# Reshaping a nanobody's interface with TonB

The starting design is a 116-residue nanobody that sits against the energy transducer TonB from Nitratidesulfovibrio, using its three CDR loops and part of its framework. All structures and binding outcomes here are computed predictions, not measurements.

Target sequence: AAQPGTQWGGPAGVPGVGAQGTGAPGGAGPFGYAVHDVDVRPAVRRRVAPEYPDPARRTGTQGRVVLRLLVDENGHARHVSVLEATPDGIFDQCALDAVTRWSFTPGRRDGKAVPTWVHLPLRFDLTNR

Starting binder sequence: QVQLVESGGGLVRTGGSLRLSCAASGSSFSISAMKWYRQAPGLQREWIATITSNGKTRYASSVEGRFTGSRENEETVYLYLNNLEPEDTAVYYCEVDDDDRMPGYWGQGTQVTVSS

A model of the two together, with the target as the first chain:
Amino acid sequence: AAQPGTQWGGPAGVPGVGAQGTGAPGGAGPFGYAVHDVDVRPAVRRRVAPEYPDPARRTGTQGRVVLRLLVDENGHARHVSVLEATPDGIFDQCALDAVTRWSFTPGRRDGKAVPTWVHLPLRFDLTNR
Amino acid sequence: QVQLVESGGGLVRTGGSLRLSCAASGSSFSISAMKWYRQAPGLQREWIATITSNGKTRYASSVEGRFTGSRENEETVYLYLNNLEPEDTAVYYCEVDDDDRMPGYWGQGTQVTVSS
């Protein structure tokens, strides 16, 4: 009988098997897996709220940013970039600054932690300050 | 926004079978994989299966050979649970993503209870 996987909470991970396939694109790229190709998706473990930009707070401007980033095997964000921002240029930097300080549970494949590419949406909303 | 509904749970005897379904709906989204998890009381959630958009499947070793996943269409997958044992008793959850976005979307789960 097979054993259950390693414990995790929410969409938290199980023990990973790092598979670095040579000459086998599709599941593993040179920097990591697409999130749909891992068995367990990464999850946010600890987050730090972005600092709301003062001009946006004063004008009541709200928005969203979608980041693209690699969650590495140790649960750190790497290669973070802005994929989409609405409005453009207002929340981009505060989102980047915050997410570099977050930690994640890593993605897992074959029971091992693997680097995993994700898109991370952040909403900037003035209703819960 | 994505809505996700699991169904098909119930009470079965040891050795029995169930078919779970997970249906996603929403105005606009792109599902790349649907994943199944389970959580027994007092334990942490366990990944058990992935069904990708092209129908490929992967299973946790604890269920391989007994559980089979299949994709009916872009929005619906099934998980066939065969040869059930009391240790399979849990709430079964489906998780989907929209264009690789984290976090994934979760349903409220469906209870499976396997009696001796």

Numbering runs sequentially along each chain and follows no antibody scheme.

The binder surrounds a charged target loop, V38 to P42. Binder R58 forms salt bridges with target D39 and D110, while binder E95 and D97 pair with target R41. Binder K35 and W47 hydrogen-bond to the loop's backbone. Alongside, CDR3 meets a target strand: binder D100 and M102 bond backbone to backbone with target H119, and the M102 side chain rests on a hydrophobic patch of target P42, A43, F104 and V118.

## Design 1: R to K at position 58, M to I at position 102

How would you characterise the outcome of these changes?

Result: Greatly improved predicted binding. In CDR2, K58 keeps the salt bridges to target D39 and D110 but stops pressing against the like-charged target R109, which stays nearby. In CDR3, I102 still covers target P42, F104 and V118. The binder shifts, and its Y37 gains a hydrogen bond to the backbone of target D39.

Eased repulsion or a snugger fit for branched isoleucine could be responsible. Both changes carry forward in the best design so far.

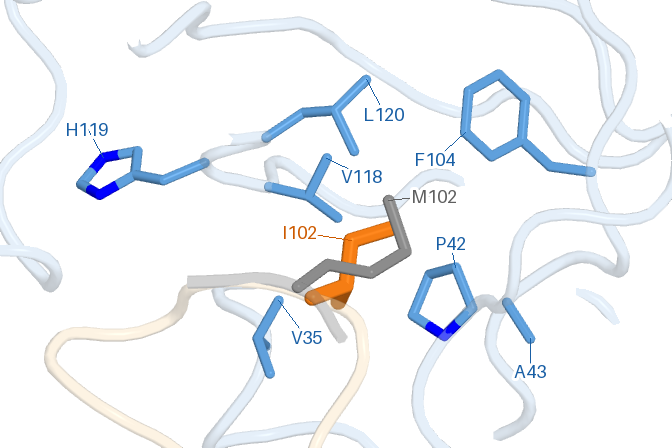
M to I at position 102 beside target P42, F104 and V118, with the old side chain gray, the new one orange and target residues blue. Here and below, any dashes link polar atoms that lie close in one sampled model; some don't hold up in repeat predictions, and the text doesn't count them.

## Design 2: D to Y at position 99, I to M at position 102

Does this pair strengthen the binder's hold?

Result: No, predicted binding gets much weaker, and no reliable complex emerges. CDR3 residue D99 bonds to target H119 through its backbone. Since the starting design accommodates M102, the bulky tyrosine is the likelier culprit, though it is not tested alone.

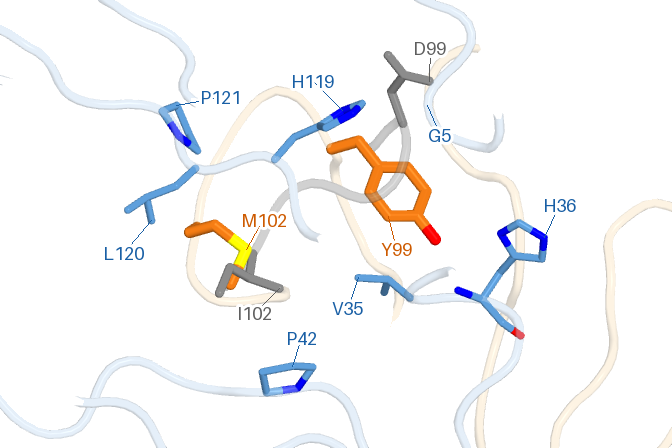
The changes to Y99 and M102, overlaid on the earlier pose near target H36, P42 and H119.

## Design 3: A to P at position 33, K to Y at position 58, D to Y at position 99, I to F at position 102

Are these changes a help, a hindrance or neither?

Result: A large predicted hindrance, leaving the binder's placement uncertain. Y58 lacks the charge that pairs with target D39 and D110, and F102 brings a rigid ring to the hydrophobic patch. Either could hurt, as could Y99 or the CDR1 proline beside target H36.

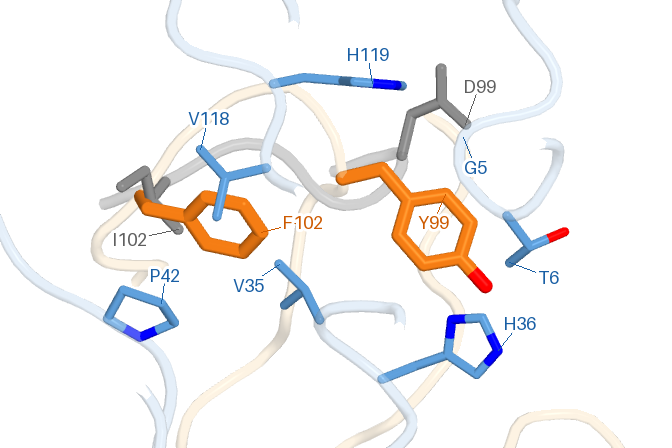
The changes to Y99 and F102, overlaid on the earlier pose near target P42, V118 and H119.

## Design 4: I to R at position 31, A to P at position 33, K to R at position 58, I to F at position 102

After these changes, how well does the binder bind?

Result: Probably far less well, as the prediction finds no convincing fit. Binder I31 has no consistent target contact to lose, and R58 fits in the starting design. Suspicion leans toward F102 crowding the patch or P33 disturbing a backbone bond to target R41, but neither is isolated.

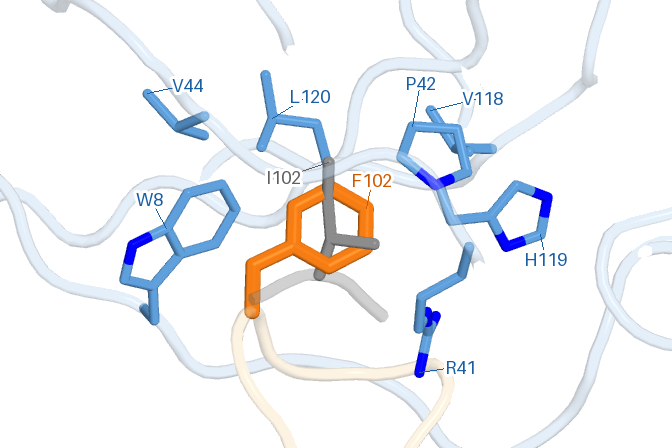
I to F at position 102, near target P42, V44 and V118.

## Design 5: S to G at position 30, K to R at position 58, D to E at position 99, I to F at position 102

What is the binding outcome of this set?

Result: Severely impaired predicted binding, with no dependable pose. Binder S30 makes no lasting contact, although glycine could loosen CDR1. The CDR3 changes enlarge residues whose backbones bond to target H119, which may upset that alignment.

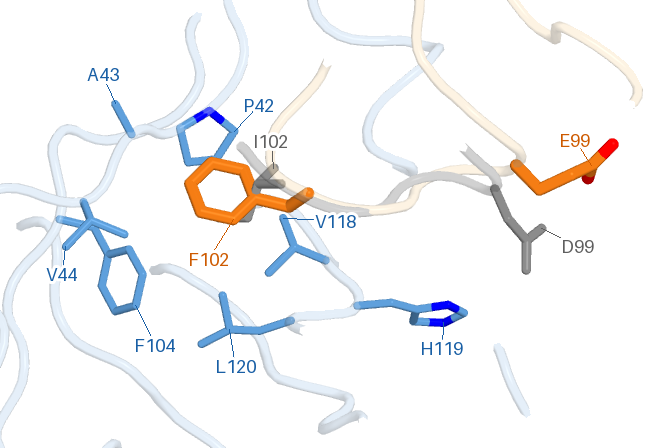
The changes to E99 and F102, with target P42, F104 and H119.

## Design 6: K to R at position 35

Does this change tighten the grip on TonB?

Result: No, predicted binding weakens sharply, and the binder has no clear placement. In CDR1, K35 bonds to the backbone of target V38 and lies against target D39 and R41. Arginine keeps the charge, so its broader tip may fit poorly with the surrounding residues as they stand.

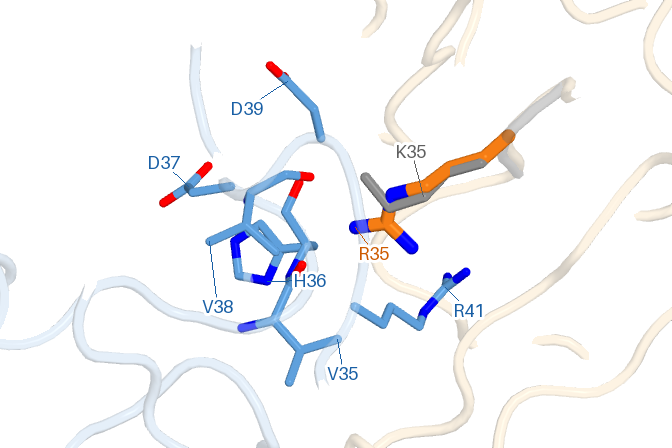
K to R at position 35, overlaid on the earlier pose near target V38, D39 and R41.

## Design 7: D to E at position 100

What is your verdict: help, hindrance or neither?

Result: A major predicted hindrance. Binder D100 touches target V35 and hydrogen-bonds to target H36 and H119. Glutamate's extra carbon may misplace the acid in this setting, but the modelled complex is too uncertain to show it.

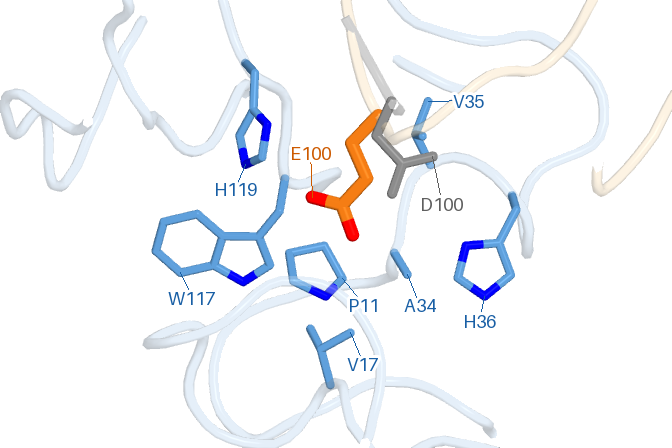
D to E at position 100, near target V35, H36 and H119.

## Design 8: D to E at position 99

How well does the binder bind with this change?

Result: Probably far less well, with no trustworthy pose predicted. Binder D99 contacts target H119 through its backbone, which glutamate shares, so the contacts do not explain the loss. Aspartate may help shape CDR3.

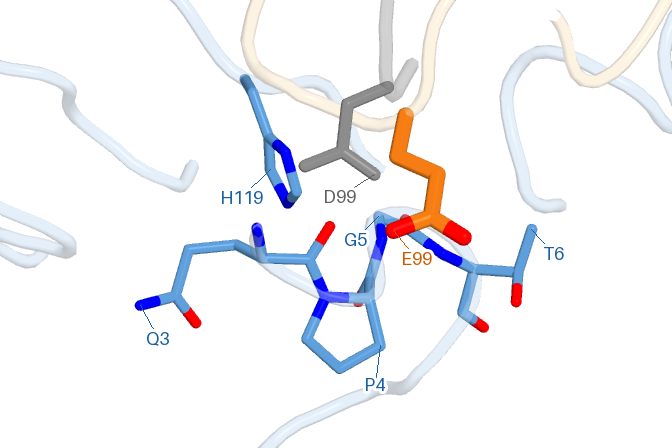
D to E at position 99, overlaid on the earlier pose near target G5 and H119.

## Design 9: D to H at position 100, I to M at position 102

How would you describe this pair's effect?

Result: Strongly impaired predicted binding, without a settled placement. Histidine replaces the small acid that bonds to target H36 with a mostly neutral ring, while methionine returns a flexible chain to the hydrophobic patch. Both could unsettle the pairing with target H119.

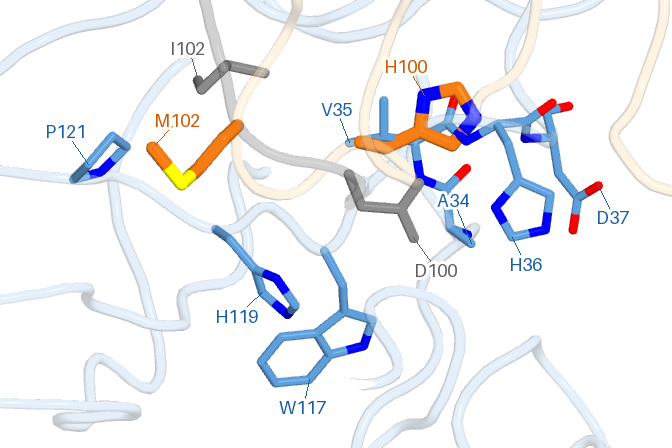
The changes to H100 and M102, overlaid on the earlier pose near target V35, H36 and H119.

## Design 10: A to T at position 33, K to S at position 35, D to M at position 99, I to V at position 102

Do these changes strengthen binding?

Result: No, predicted binding is much weaker, and no credible complex forms. S35 is probably too short to reach the backbone of target V38, and V102 offers the patch less surface. The changes beside target H36 and H119, at binder positions 33 and 99, may contribute too.

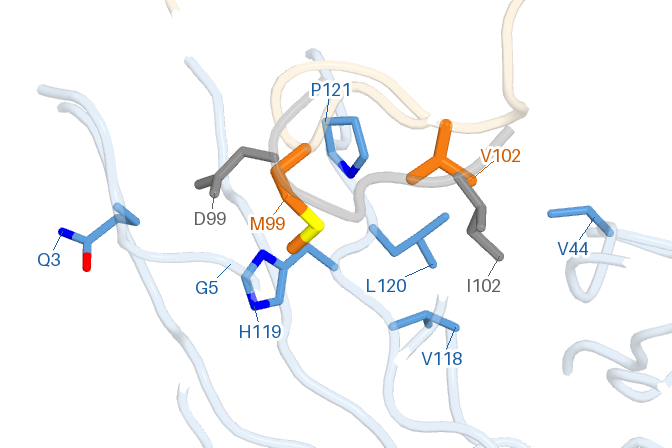
The changes to M99 and V102, overlaid on the earlier pose near target V118 and H119.

## Design 11: E to K at position 95, D to L at position 97, D to E at position 99, D to S at position 100

Does this CDR3 set help, hinder or do neither?

Result: It is predicted to hinder greatly, leaving the pose unresolved. The acids that pair with target R41 both disappear, and K95 puts a positive charge in their place. Repulsion is a plausible cause, though the changes at binder positions 99 and 100 cloud the picture.

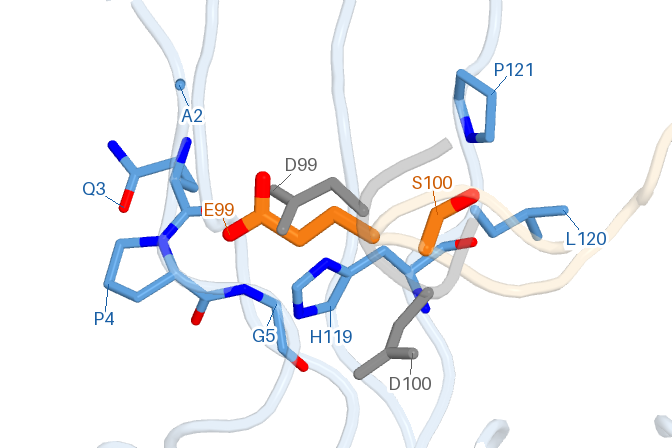
The changes to E99 and S100, overlaid on the earlier pose near target H119 and P121.

## Design 12: D to E at position 97

After this change, how well does the binder hold on?

Result: Probably far less well, since the prediction cannot place it reliably. Binder D97 lies against target R41 in a salt bridge. Glutamate preserves the charge, suggesting that reach and geometry also matter. Design 1 remains the best design so far.

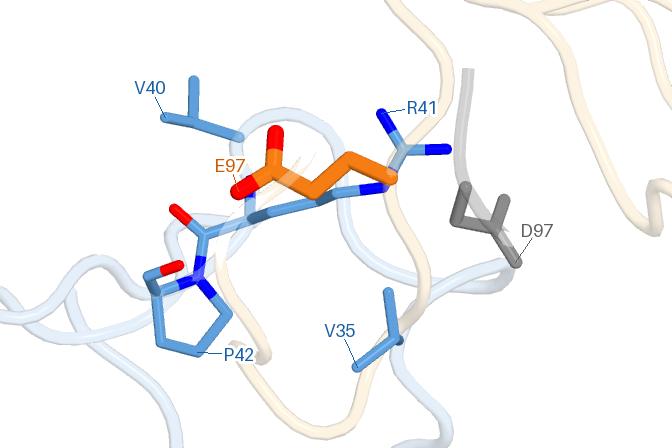
D to E at position 97, overlaid on the earlier pose near target R41 and P42.

## Design 13: A to P at position 33, K to R at position 35, D to E at position 100, P to E at position 103

How would you characterise this combination's outcome?

Result: Improved predicted binding, in a shifted pose. R35 spreads hydrogen bonds along the backbone of target V35, V38 and D39, despite the like-charged target R41 nearby. E100 leaves target V35 and H36 to lie against target H119 and bond with it. P33 still touches target H36 but loses the backbone bond to R41, a residue that binder E103 only grazes.

Elsewhere, binder T50 gains a bond to the backbone of target D39, and the backbones of binder R101 and I102 now bond to target R41. Binder S32 and Y37 lose their contacts, and K58 is no longer close to target R109.

R35 and E100 each hurt alone, so the shift may be what accommodates them. No single change earns the credit, and all four carry forward.

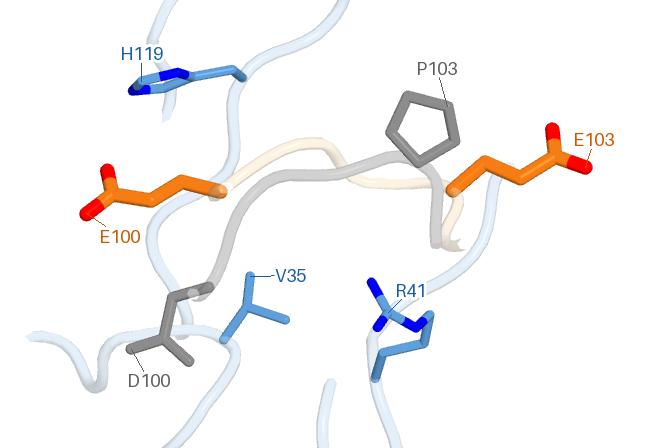
The changes to E100 and E103 near target V35, R41 and H119, with the old binder overlaid on the new pose.

## Design 14: R to Y at position 101

Does this change strengthen the binder's hold?

Result: Yes, it strengthens predicted binding. In CDR3, R101 sits near the like-charged target R64. Tyrosine keeps the backbone bond to target R41 and settles against target H119 and P121. Less repulsion and added ring packing probably both help. Y101 joins the best design so far.

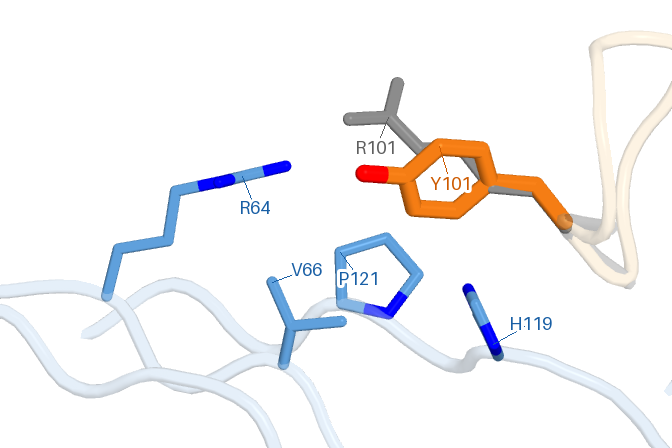
R to Y at position 101, near target R64, H119 and P121.

## Design 15: R to K at position 35, K to Y at position 58, Y to R at position 101, I to F at position 102

Would you call this set a help, a hindrance or neither?

Result: A large predicted hindrance, with no well-defined complex. Y58 cannot form salt bridges with target D39 and D110, and R101 gives up the ring against target H119 and P121. K35 may also reach less of the target backbone, while F102 may crowd the patch.

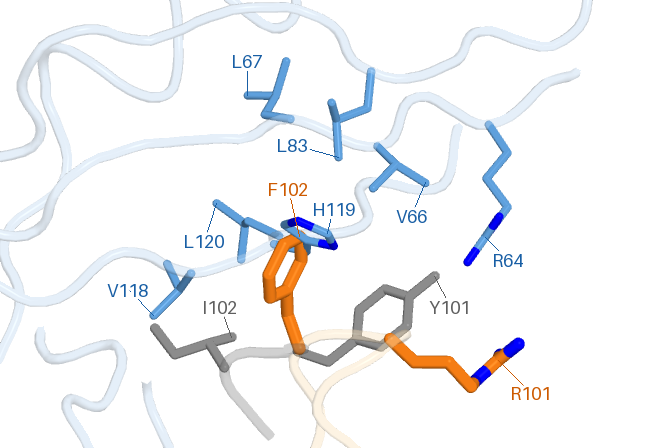
The changes to R101 and F102, overlaid on the earlier pose near target R64, V118 and H119.

## Design 16: R to H at position 35, E to T at position 95, D to S at position 97, G to A at position 104

With these changes, how well does the binder bind?

Result: Probably far less well, and its predicted position is unreliable. T95 and S97 remove the charges that pair with target R41, and H35 lacks arginine's reach along the target backbone. Binder G104 only brushes R41, so alanine's role is unclear.

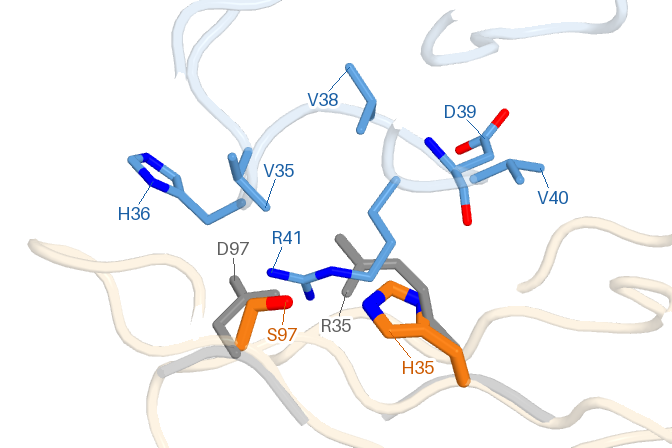
The changes to H35 and S97, overlaid on the earlier pose near target V38, D39 and R41.

## Design 17: Y to Q at position 101

What is the binding outcome of this change?

Result: Greatly impaired predicted binding. Q101 retains the backbone bond to target R41 and the contact with target P121, but no longer lies against target H119. This suggests that the ring matters beyond removing a positive charge, although the lost contact may not explain so large a drop.

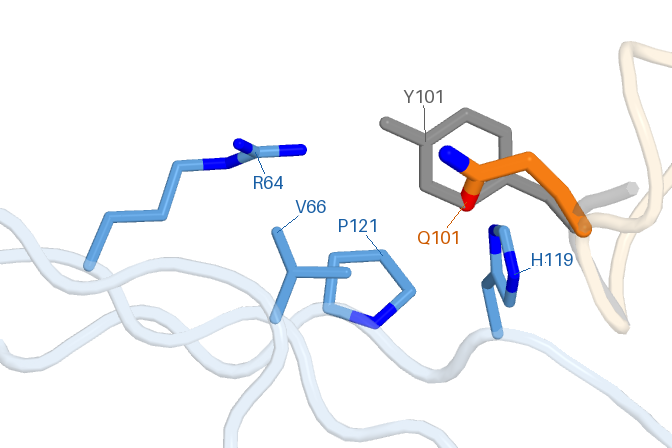
Y to Q at position 101, near target H119 and P121.

## What this target wants from a binder

Design 14 is the best overall, with a confidently modelled interface and far better predicted binding than the start. It carries P33, R35, K58, E100, Y101, I102 and E103.

Final binder sequence: QVQLVESGGGLVRTGGSLRLSCAASGSSFSISPMRWYRQAPGLQREWIATITSNGKTKYASSVEGRFTGSRENEETVYLYLNNLEPEDTAVYYCEVDDDEYIEGYWGQGTQVTVSS

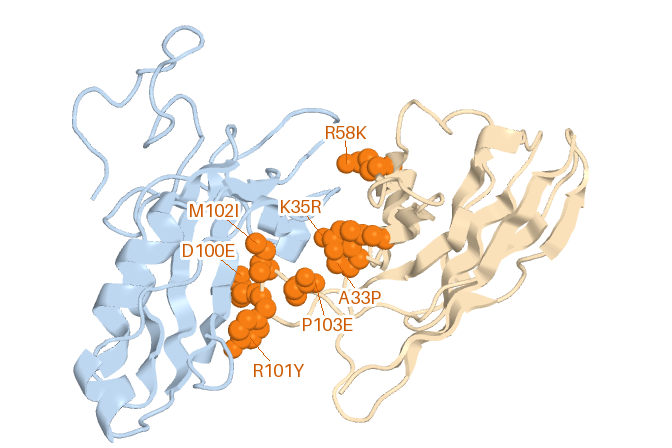
The final complex, with the target pale blue, the binder pale orange and side chains that differ from the start as orange spheres.

Around the target's charged loop, the predictions favor complementary charges: lysine at binder position 58 for target D39 and D110, and binder E95 and D97 for target R41. Binder R35, W47 and T50 supply hydrogen bonds to the loop's backbone.

Along the target strand, they favor backbone pairing from binder positions 100 and 102 to target H119, an aromatic ring at 101 against target H119 and P121, and isoleucine at 102 on the hydrophobic patch.

They disfavor lengthening binder D97 or D99, even with the charge preserved. Every design that removes the acids facing target R41, or carries Y58 or F102, also fares poorly, though always alongside other changes. Finally, the predictions favor R35 and E100 in combination with P33 and E103 but not singly, so judge each side chain together with its neighbours and the pose they produce.